Substitutions in a nanobody against a Filobacillus milosensis protein

The target is a nucleotidyltransferase domain-containing protein from Filobacillus milosensis.

Target sequence: MLDVAIKYLKDKINPEYIILFGSQKEGLTHPKSDIDLAYYSIMKITPYELFLIAQELADLIGYDVDLIDLSEATTVMKAQIFYTGEVIFCNNEKVRQEHHMYSYRMYAKLNEEREVILDRIKESGSVYGE

Starting nanobody, numbered sequentially along the chain: EVQLQASGGGFVQPGGSLRLSCAASGSLSSLKKVGWFRQAPGKEREFVSAINSRFGDRSYYADSVKGRFTISRDNSKNTVYLQMNSLRAEDTATYYCAPPKGLLRTLRYSYWGQGTQVTVSS

This is the structural model for those sequences.
């Protein structure tokens, strides 16, 4: 199943790497659970094209597929994917490691900014917007 | 099996707006994806928009409608909406909504219900 997905995505997207995450990574609890895949590629693929690729892949393997372009993912989403996911294909380990480290740094920076805001709320004695 | 029914079509002037509804017979929350397709007379059915509720709501749009149409989902009303603004004559078609299996190339026609007609003319 994953071998079929990797072969298909190599042909359509030319990924530098693919990460399996979500319920499939965590040992599926249901036979029809979604397959969650994240990837990076230098090819520019529109969200519509990516949606169609994911649906064609779902038709081939018999599972619903979510396909995430890491270049478009949020800082929180990237961190979650890199931290909890499993690399199932990699054609460029250097790029993958650089992206992993960068996503960690950005997530850490985001947490530092939130901590400063929370400290200012505590100092003011009010809980604003939260 | 959740059934989907499109409604809200009508006649509208160019530049006008319509909101289409896709009502679910069961709980909409059991469907992770819902898509809109359209078919004009003599043309193949084409993708319009889809919404996916996994990992936050993510919306997809065909290039021809991006920036003019907005898809949204309201689980409390068991309905997916397609807000269509700045309508053009080329938007004239029968609009269908479909569950995930209806989005698959090989099976999609089997899962489409009745559509709703949208006509844009002066």
């Amino acid at each position: 199943m994953l071998d079929v997905a990797i072969k298909y995505l190599k042909d359509k997207i030319n990924p530098e790497y693919i990460i399996l995450f979500g319920s499939q990574k965590e040992g599926l609890t249901h036979p029809k659970s979604d397959i969650d895949l994240a990837y990076y590629s230098i090819m520019k693929i529109t969200p519509y094209e990516l949606f169609l690729i994911a649906q064609e892949l779902a038709d081939l393997i018999g599972y619903d597929v979510d396909l995430i372009d890491l270049s478009e993912a949020t800082t929180v989403m990237k961190a979650q994917i890199f931290y909890t996911g499993e690399v199932i294909f990699c054609n460029n380990e250097k790029v993958r490691q650089e992206h992993h480290m960068y996503s960690y740094r950005m997530y850490a920076k985001l947490n530092e900014e939130r901590e400063v805001i929370l400290d200012r709320i505590k100092e003011s004695g009010s809980v604003y917007g939260e | 099996e959740v059934q989907l029914q499109a409604s809200g079509g009508g006649f509208v002037q160019p530049g006008g707006s319509l909101r289409l509804s896709c009502a679910a017979s069961g709980s909409l929350s059991s469907l992770k994806k819902v898509g809109w397709f359209r078919q004009a007379p003599g043309k193949e059915r084409e993708f319009v928009s889809a919404i996916n509720s996994r990992f936050g709501d993510r919306s997809y749009y065909a290039d021809s409608v991006k920036g003019r149409f907005t898809i949204s989902r309201d689980n409390s009303k068991n309905t997916v909406y397609l807000q269509m603004n700045s309508l053009r004559a080329e938007d004239t078609a029968t609009y269908y909504c479909a569950p995930p299996k209806g989005l698959l190339r090989t099976l999609r026609y089997s899962y489409w219900g009745q559509g709703t007609q949208v006509t844009v003319s002066s």

All structures and binding outcomes described here are computed predictions, not measurements.

What happens with K33N, in the nanobody's CDR1?

Result: The variant ranks lower than the starting design, which remains the current lead. K33 forms salt bridges with the target's D64 and D66 and a hydrogen bond to the backbone of target V65. The variant cannot be placed reliably on the target, probably because a short, neutral asparagine offers this acidic patch neither charge nor reach.

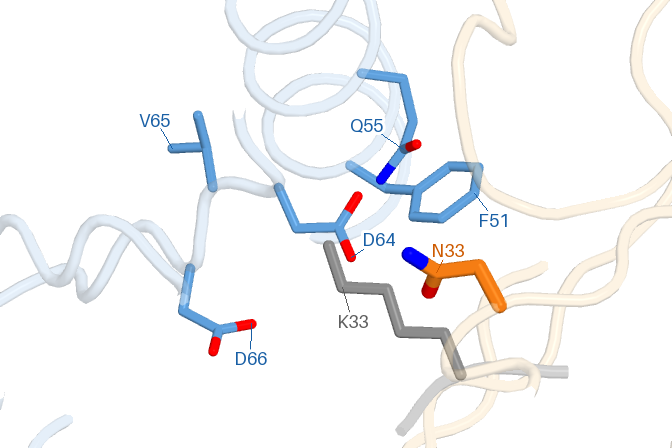
K33N beside target F51, Q55, D64, V65 and D66, with the old side chain in gray, the new one in orange and target residues in blue. In every panel, a dashed line is a polar contact in that particular model; some don't hold up in repeat predictions, and the text doesn't count them.

How does F55K in CDR2 fare together with L104Y in CDR3?

Result: The pair makes a poorer predicted binder and is dropped. In the current lead, F55 rests against the target's F21, D36 and M77, while L104 only grazes target D59. No dependable pose emerges for the variant. Lysine may suit the partly hydrophobic site less well than phenylalanine, but the effects of the two substitutions cannot be separated.

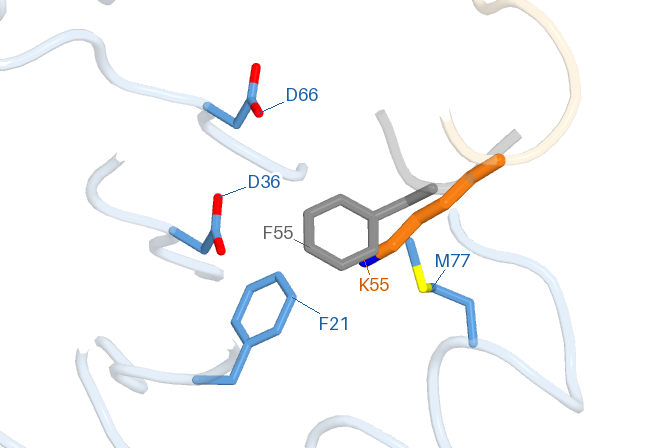
F55K near target F21, D36, D66 and M77, with the variant overlaid on the earlier design's pose.

What does K101R do in CDR3?

Result: It is expected to enhance affinity, and this variant becomes the current lead. K101 has no consistent contact, whereas R101 lightly brushes the target's Q55, A58, D59 and D64. The backbones of nanobody G102 and L103 gain hydrogen bonds to target Q55, and F55 gains contact with target I68. Arginine keeps the positive charge but has a broader tip, which may help settle the loop against the helix carrying Q55.

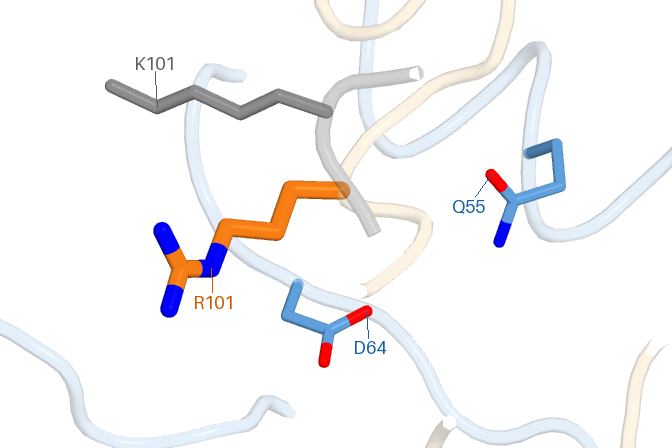
K101R with target Q55 and D64.

What is the effect of G102R, at the next CDR3 position?

Result: This variant ranks far lower and is discarded. G102 hydrogen-bonds to the target's Q55 through its backbone, and with arginine here the binding pose becomes uncertain. Glycine can approach a surface closely and adopt backbone angles that other residues resist, and the loop may depend on either property.

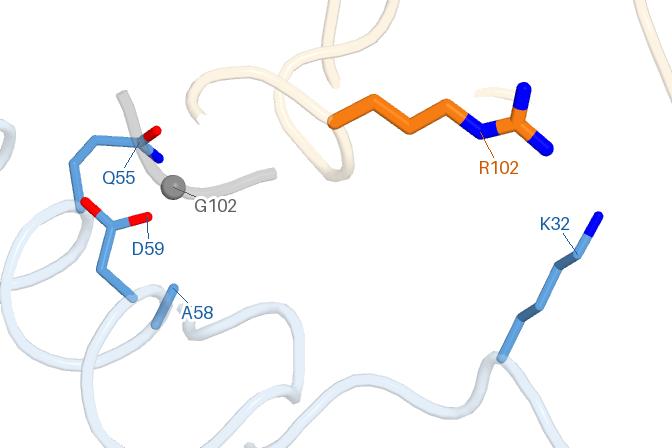
G102R near target K32, Q55, A58 and D59, with the variant overlaid on the earlier design's pose.

What about A50P in CDR2 combined with G102T in CDR3?

Result: Together they are predicted to be strongly deleterious, so neither is kept. In the current lead, A50 sits against the target's F51 and G102 bonds to target Q55, but the variant has no well-defined placement. Proline could distort the strand around position 50, and branched threonine could crowd position 102. Either or both may be responsible.

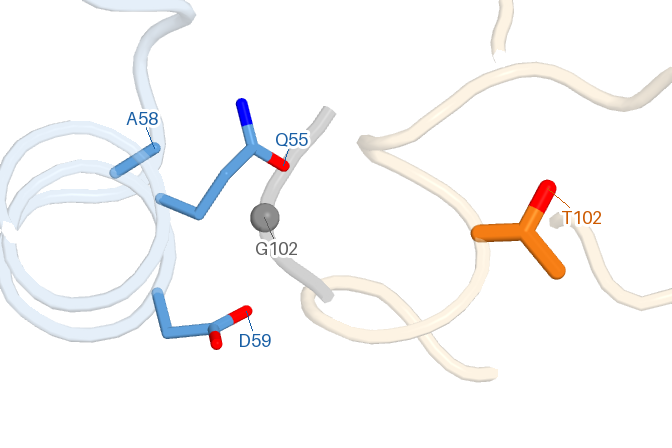
G102T near target Q55, A58 and D59, with the variant overlaid on the earlier design's pose.

How does P100H in CDR3 compare with the current lead?

Result: It is expected to reduce affinity, and proline stays. P100 makes only glancing contact with the target's Q55 and D64, yet the histidine variant finds no reliable pose. Such light contacts do not explain the loss. Proline's rigid ring may instead help shape the loop.

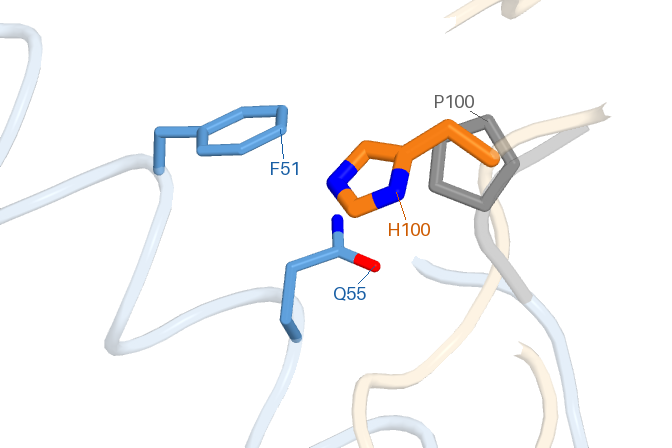
P100H with target F51 and Q55.

What follows from K32N in CDR1?

Result: The variant is a better predicted binder and takes over as the current lead, retaining R101. The salt bridge from K32 to the target's D34 becomes a hydrogen bond from N32. Neighboring K33 gains a salt bridge to D34, and nanobody R105 comes to lie against target D59. Meanwhile, K33 loses its bond to the target's V65 backbone, and nanobody R54 loses its salt bridge to target D66. With gains and losses mixed, the benefit may come from the overall rearrangement.

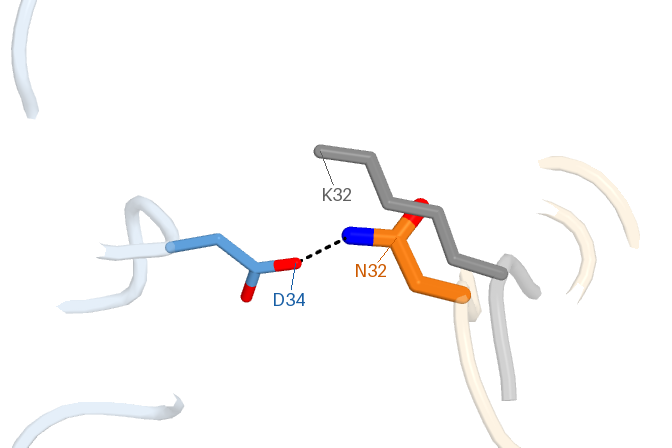
K32N with target D34.

What happens when CDR3 receives R101T?

Result: It ranks lower, so R101 is retained. Threonine packs against the target's D64, which arginine only brushes, and K33 regains its bond to target V65. However, G102 loses its backbone bond to target Q55, L103 stops packing against Q55, and L104 loses its backbone bond to target D59. Since arginine outranks both lysine and threonine, its value seems to lie in supporting the rest of the loop.

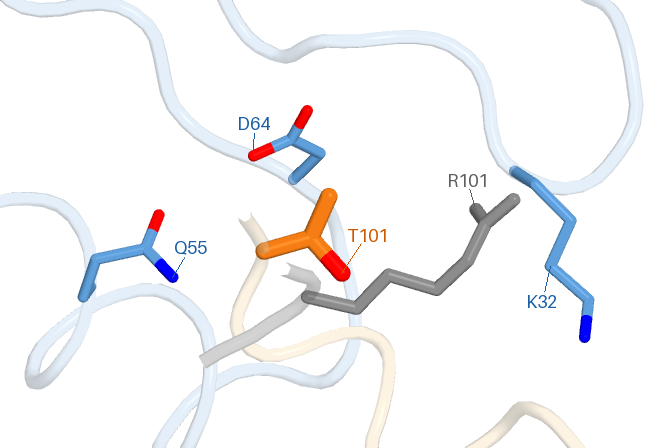
R101T with target K32, Q55 and D64.

How do N32R in CDR1 and L104T in CDR3 perform together?

Result: The combination is a much poorer predicted binder, and the current lead stands. R32 makes no lasting contact in place of the hydrogen bond from N32 to the target's D34. T104 only skims target D59, which L104 both packs against and binds through its backbone. G102 and L103 lose their bonds to target Q55, and framework Y60 leaves target P47. Restored links from K33 to target V65 and from R54 to target D66 apparently do not compensate. This variant cannot assign the loss to either substitution.

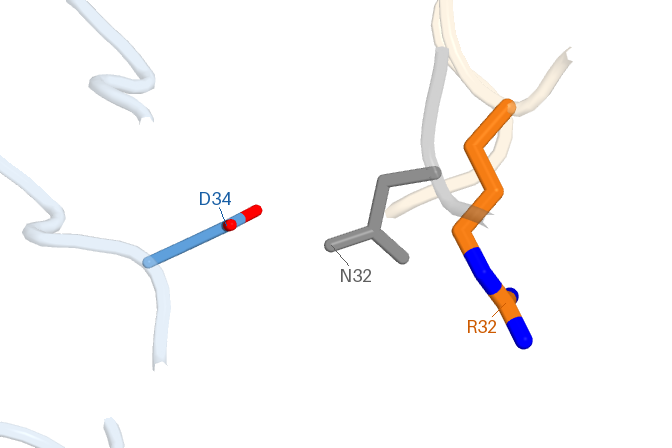
N32R with target D34.

What does L104N do in CDR3?

Result: It is predicted to be neutral and is not adopted. Asparagine gives up leucine's packing against the target's D59 but keeps the backbone hydrogen bond. P100 gains a backbone bond to target Q55, while K33 loses its salt bridge to target D34 and R105 stops packing against D59. The backbone at position 104 appears to matter more than its hydrophobic side chain.

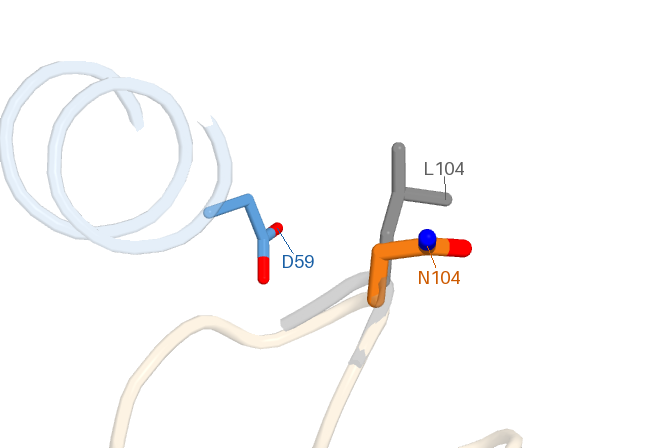
L104N with target D59.

What is the outcome of K33W in CDR1?

Result: The variant ranks about level with the current lead, which keeps K33. Salt bridges to the target's D34 and D66 give way to tryptophan packing against target F51 and D66. Nanobody F55 reaches target Q80, framework D63 meets target Y48, and L103 gains a backbone bond to target D59. Nanobody N52 loses its hydrogen bond to D66, and R105 its packing against D59. A large aromatic ring can seemingly stand in for lysine's charge, which the small asparagine could not do in the starting design.

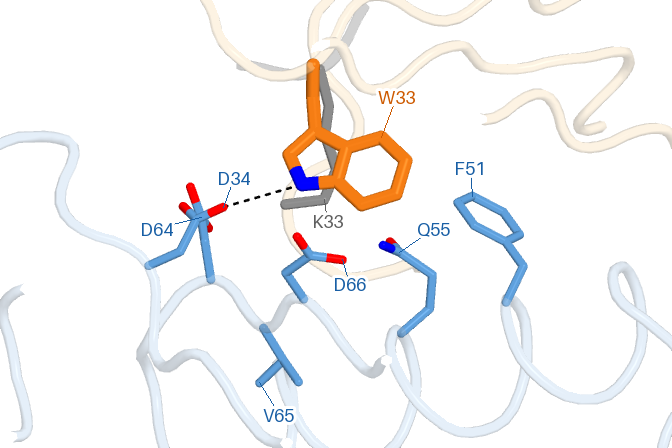
K33W with target D34, F51, Q55, D64, V65 and D66.

How does L104P in CDR3 fare?

Result: It is expected to reduce affinity greatly and is set aside. L104 packs against the target's D59 and bonds to it through the backbone, while the proline variant cannot be positioned with confidence. Unlike leucine and asparagine, proline has no backbone NH to donate, and it also restricts the loop's shape. Either could account for the difference.

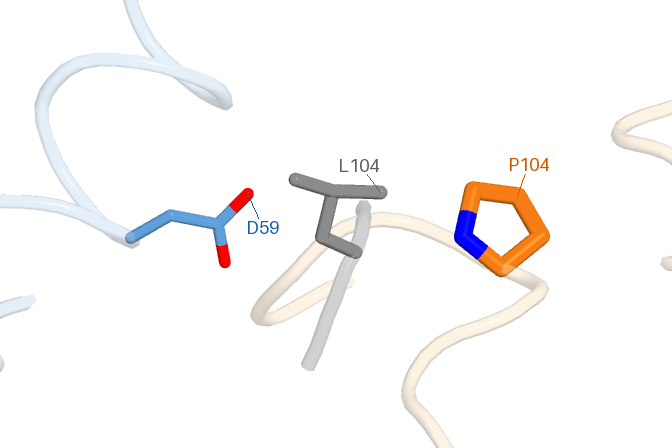
L104P near target D59, with the variant overlaid on the earlier design's pose.

What happens with G102D in CDR3?

Result: This variant ranks far below the current lead and is not kept. The nanobody shifts on the target, and D102 has no stable contact in place of glycine's bond to target Q55. L103 loses its hold on Q55, and L104 its backbone bond to target D59. New contacts, from P100 and L104 to Q55 and from K33 to target V65, do not appear to offset this. Charge repulsion may contribute, but arginine also fares badly here, which points to a need for glycine's small size or flexibility.

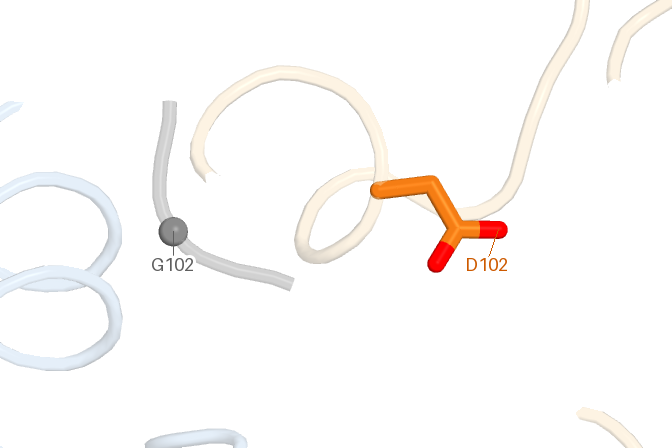
G102D, with the old binder overlaid on the new pose and no target residue close enough to be drawn.

What is the effect of R105Q in CDR3?

Result: The substitution is predicted to be highly deleterious, and R105 stays. Arginine lies against the target's D59 and bonds to it through the backbone, whereas glutamine makes no persistent contact. G102 and L103 also lose their bonds to target Q55, although K33 recovers its bond to target V65. Arginine's length and positive charge may help hold the loop on this acidic helix, even without a modelled salt bridge.

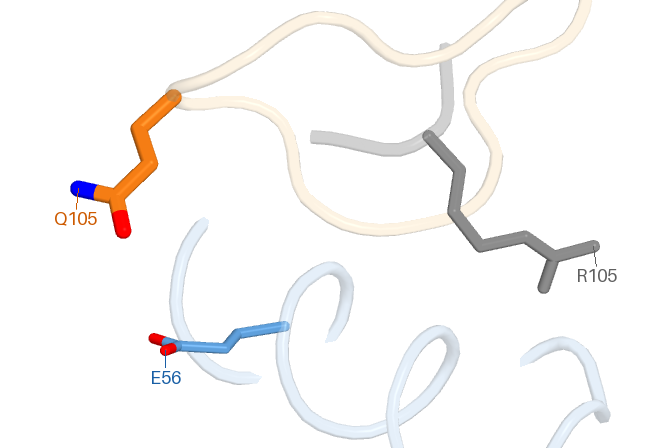
R105Q near target E56, with the old binder overlaid on the new pose.

What do N32R and K33W do together in CDR1?

Result: The pair is expected to enhance affinity, and both substitutions enter the current lead. Where N32 hydrogen-bonds to the target's D34, R32 packs against it and forms salt bridges with D34 and D36. W33 trades lysine's salt bridges for packing against target F51 and D66. In CDR2, R54 gains contact with target F21, and F55 with target Q80 and I81. K33W alone is predicted to be neutral, so R32 appears to add the benefit in this setting. It may take over the charge pairing that K33 gives up, a role it does not find in the variant with K33 and T104.

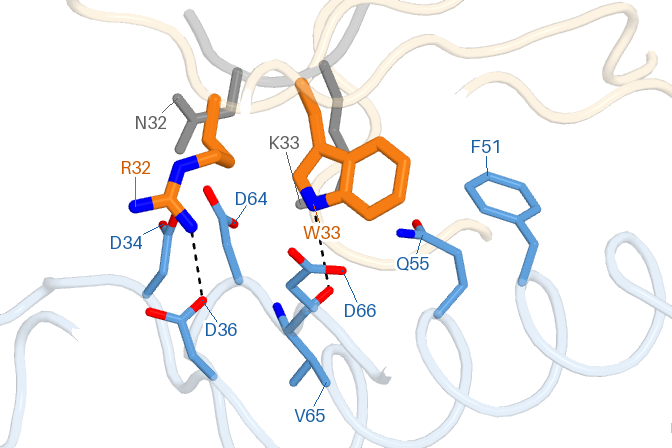
N32R and K33W with target D34, D36, F51, Q55, D64, V65 and D66.

What does L104T do in CDR3 alongside R32 and W33?

Result: Predicted affinity is essentially unchanged, and the current lead keeps leucine. Threonine preserves the backbone bond to the target's D59 and replaces leucine's packing with a side-chain hydrogen bond, while L103 loses its backbone bond to D59. This suggests that the earlier drop with N32R and L104T depends on the surrounding sequence.

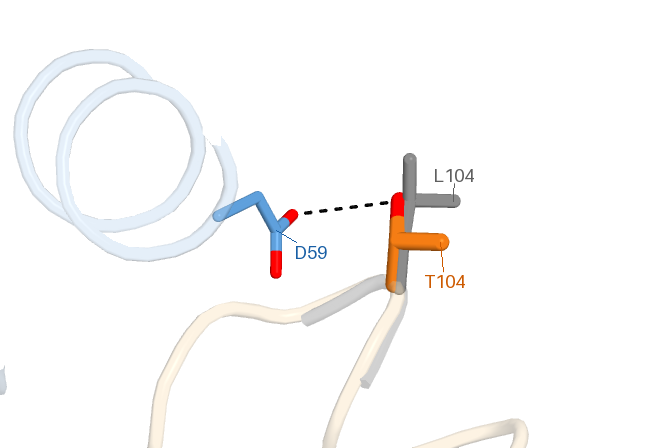
L104T with target D59.

The best design overall carries K32R, K33W and K101R relative to the start. It ranks far higher than the starting nanobody, and its interface is predicted with moderate confidence.

Final sequence: EVQLQASGGGFVQPGGSLRLSCAASGSLSSLRWVGWFRQAPGKEREFVSAINSRFGDRSYYADSVKGRFTISRDNSKNTVYLQMNSLRAEDTATYYCAPPRGLLRTLRYSYWGQGTQVTVSS

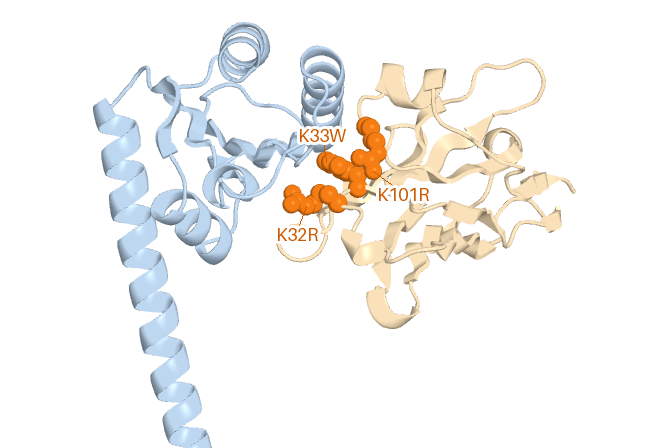
The whole final complex, with the target in pale blue, the nanobody in pale orange and side chains that differ from the start as orange spheres.

What does this target want from a binder?

The predictions favor a CDR3 whose backbone, from G102 to R105, hydrogen-bonds to the target's helical Q55 and D59. That arrangement does best with proline at 100, glycine at 102 and arginine at 101 and 105. Position 104 is more tolerant, accepting leucine, asparagine or, alongside R32 and W33, threonine.

In CDR1, they favor R32 facing the target's D34 and D36, paired with W33 against target F51 and D66. In the final model, nanobody R58 and R101 also form salt bridges with target D66 and D64, respectively. F55 covers the largely hydrophobic patch of target F21, I68, M77, Q80 and I81, while F47, A50 and Y60 pack around target P47, Y48 and F51. Support for F55 and these last three residues rests mainly on modelled contacts, as none is changed alone.

The predictions argue against adding a side chain at 102, proline at 104, histidine at 100, asparagine at 33, and replacing arginine at 101 or 105 with a shorter, neutral residue. They also caution against using R32 without W33, since its benefit appears only in that pairing.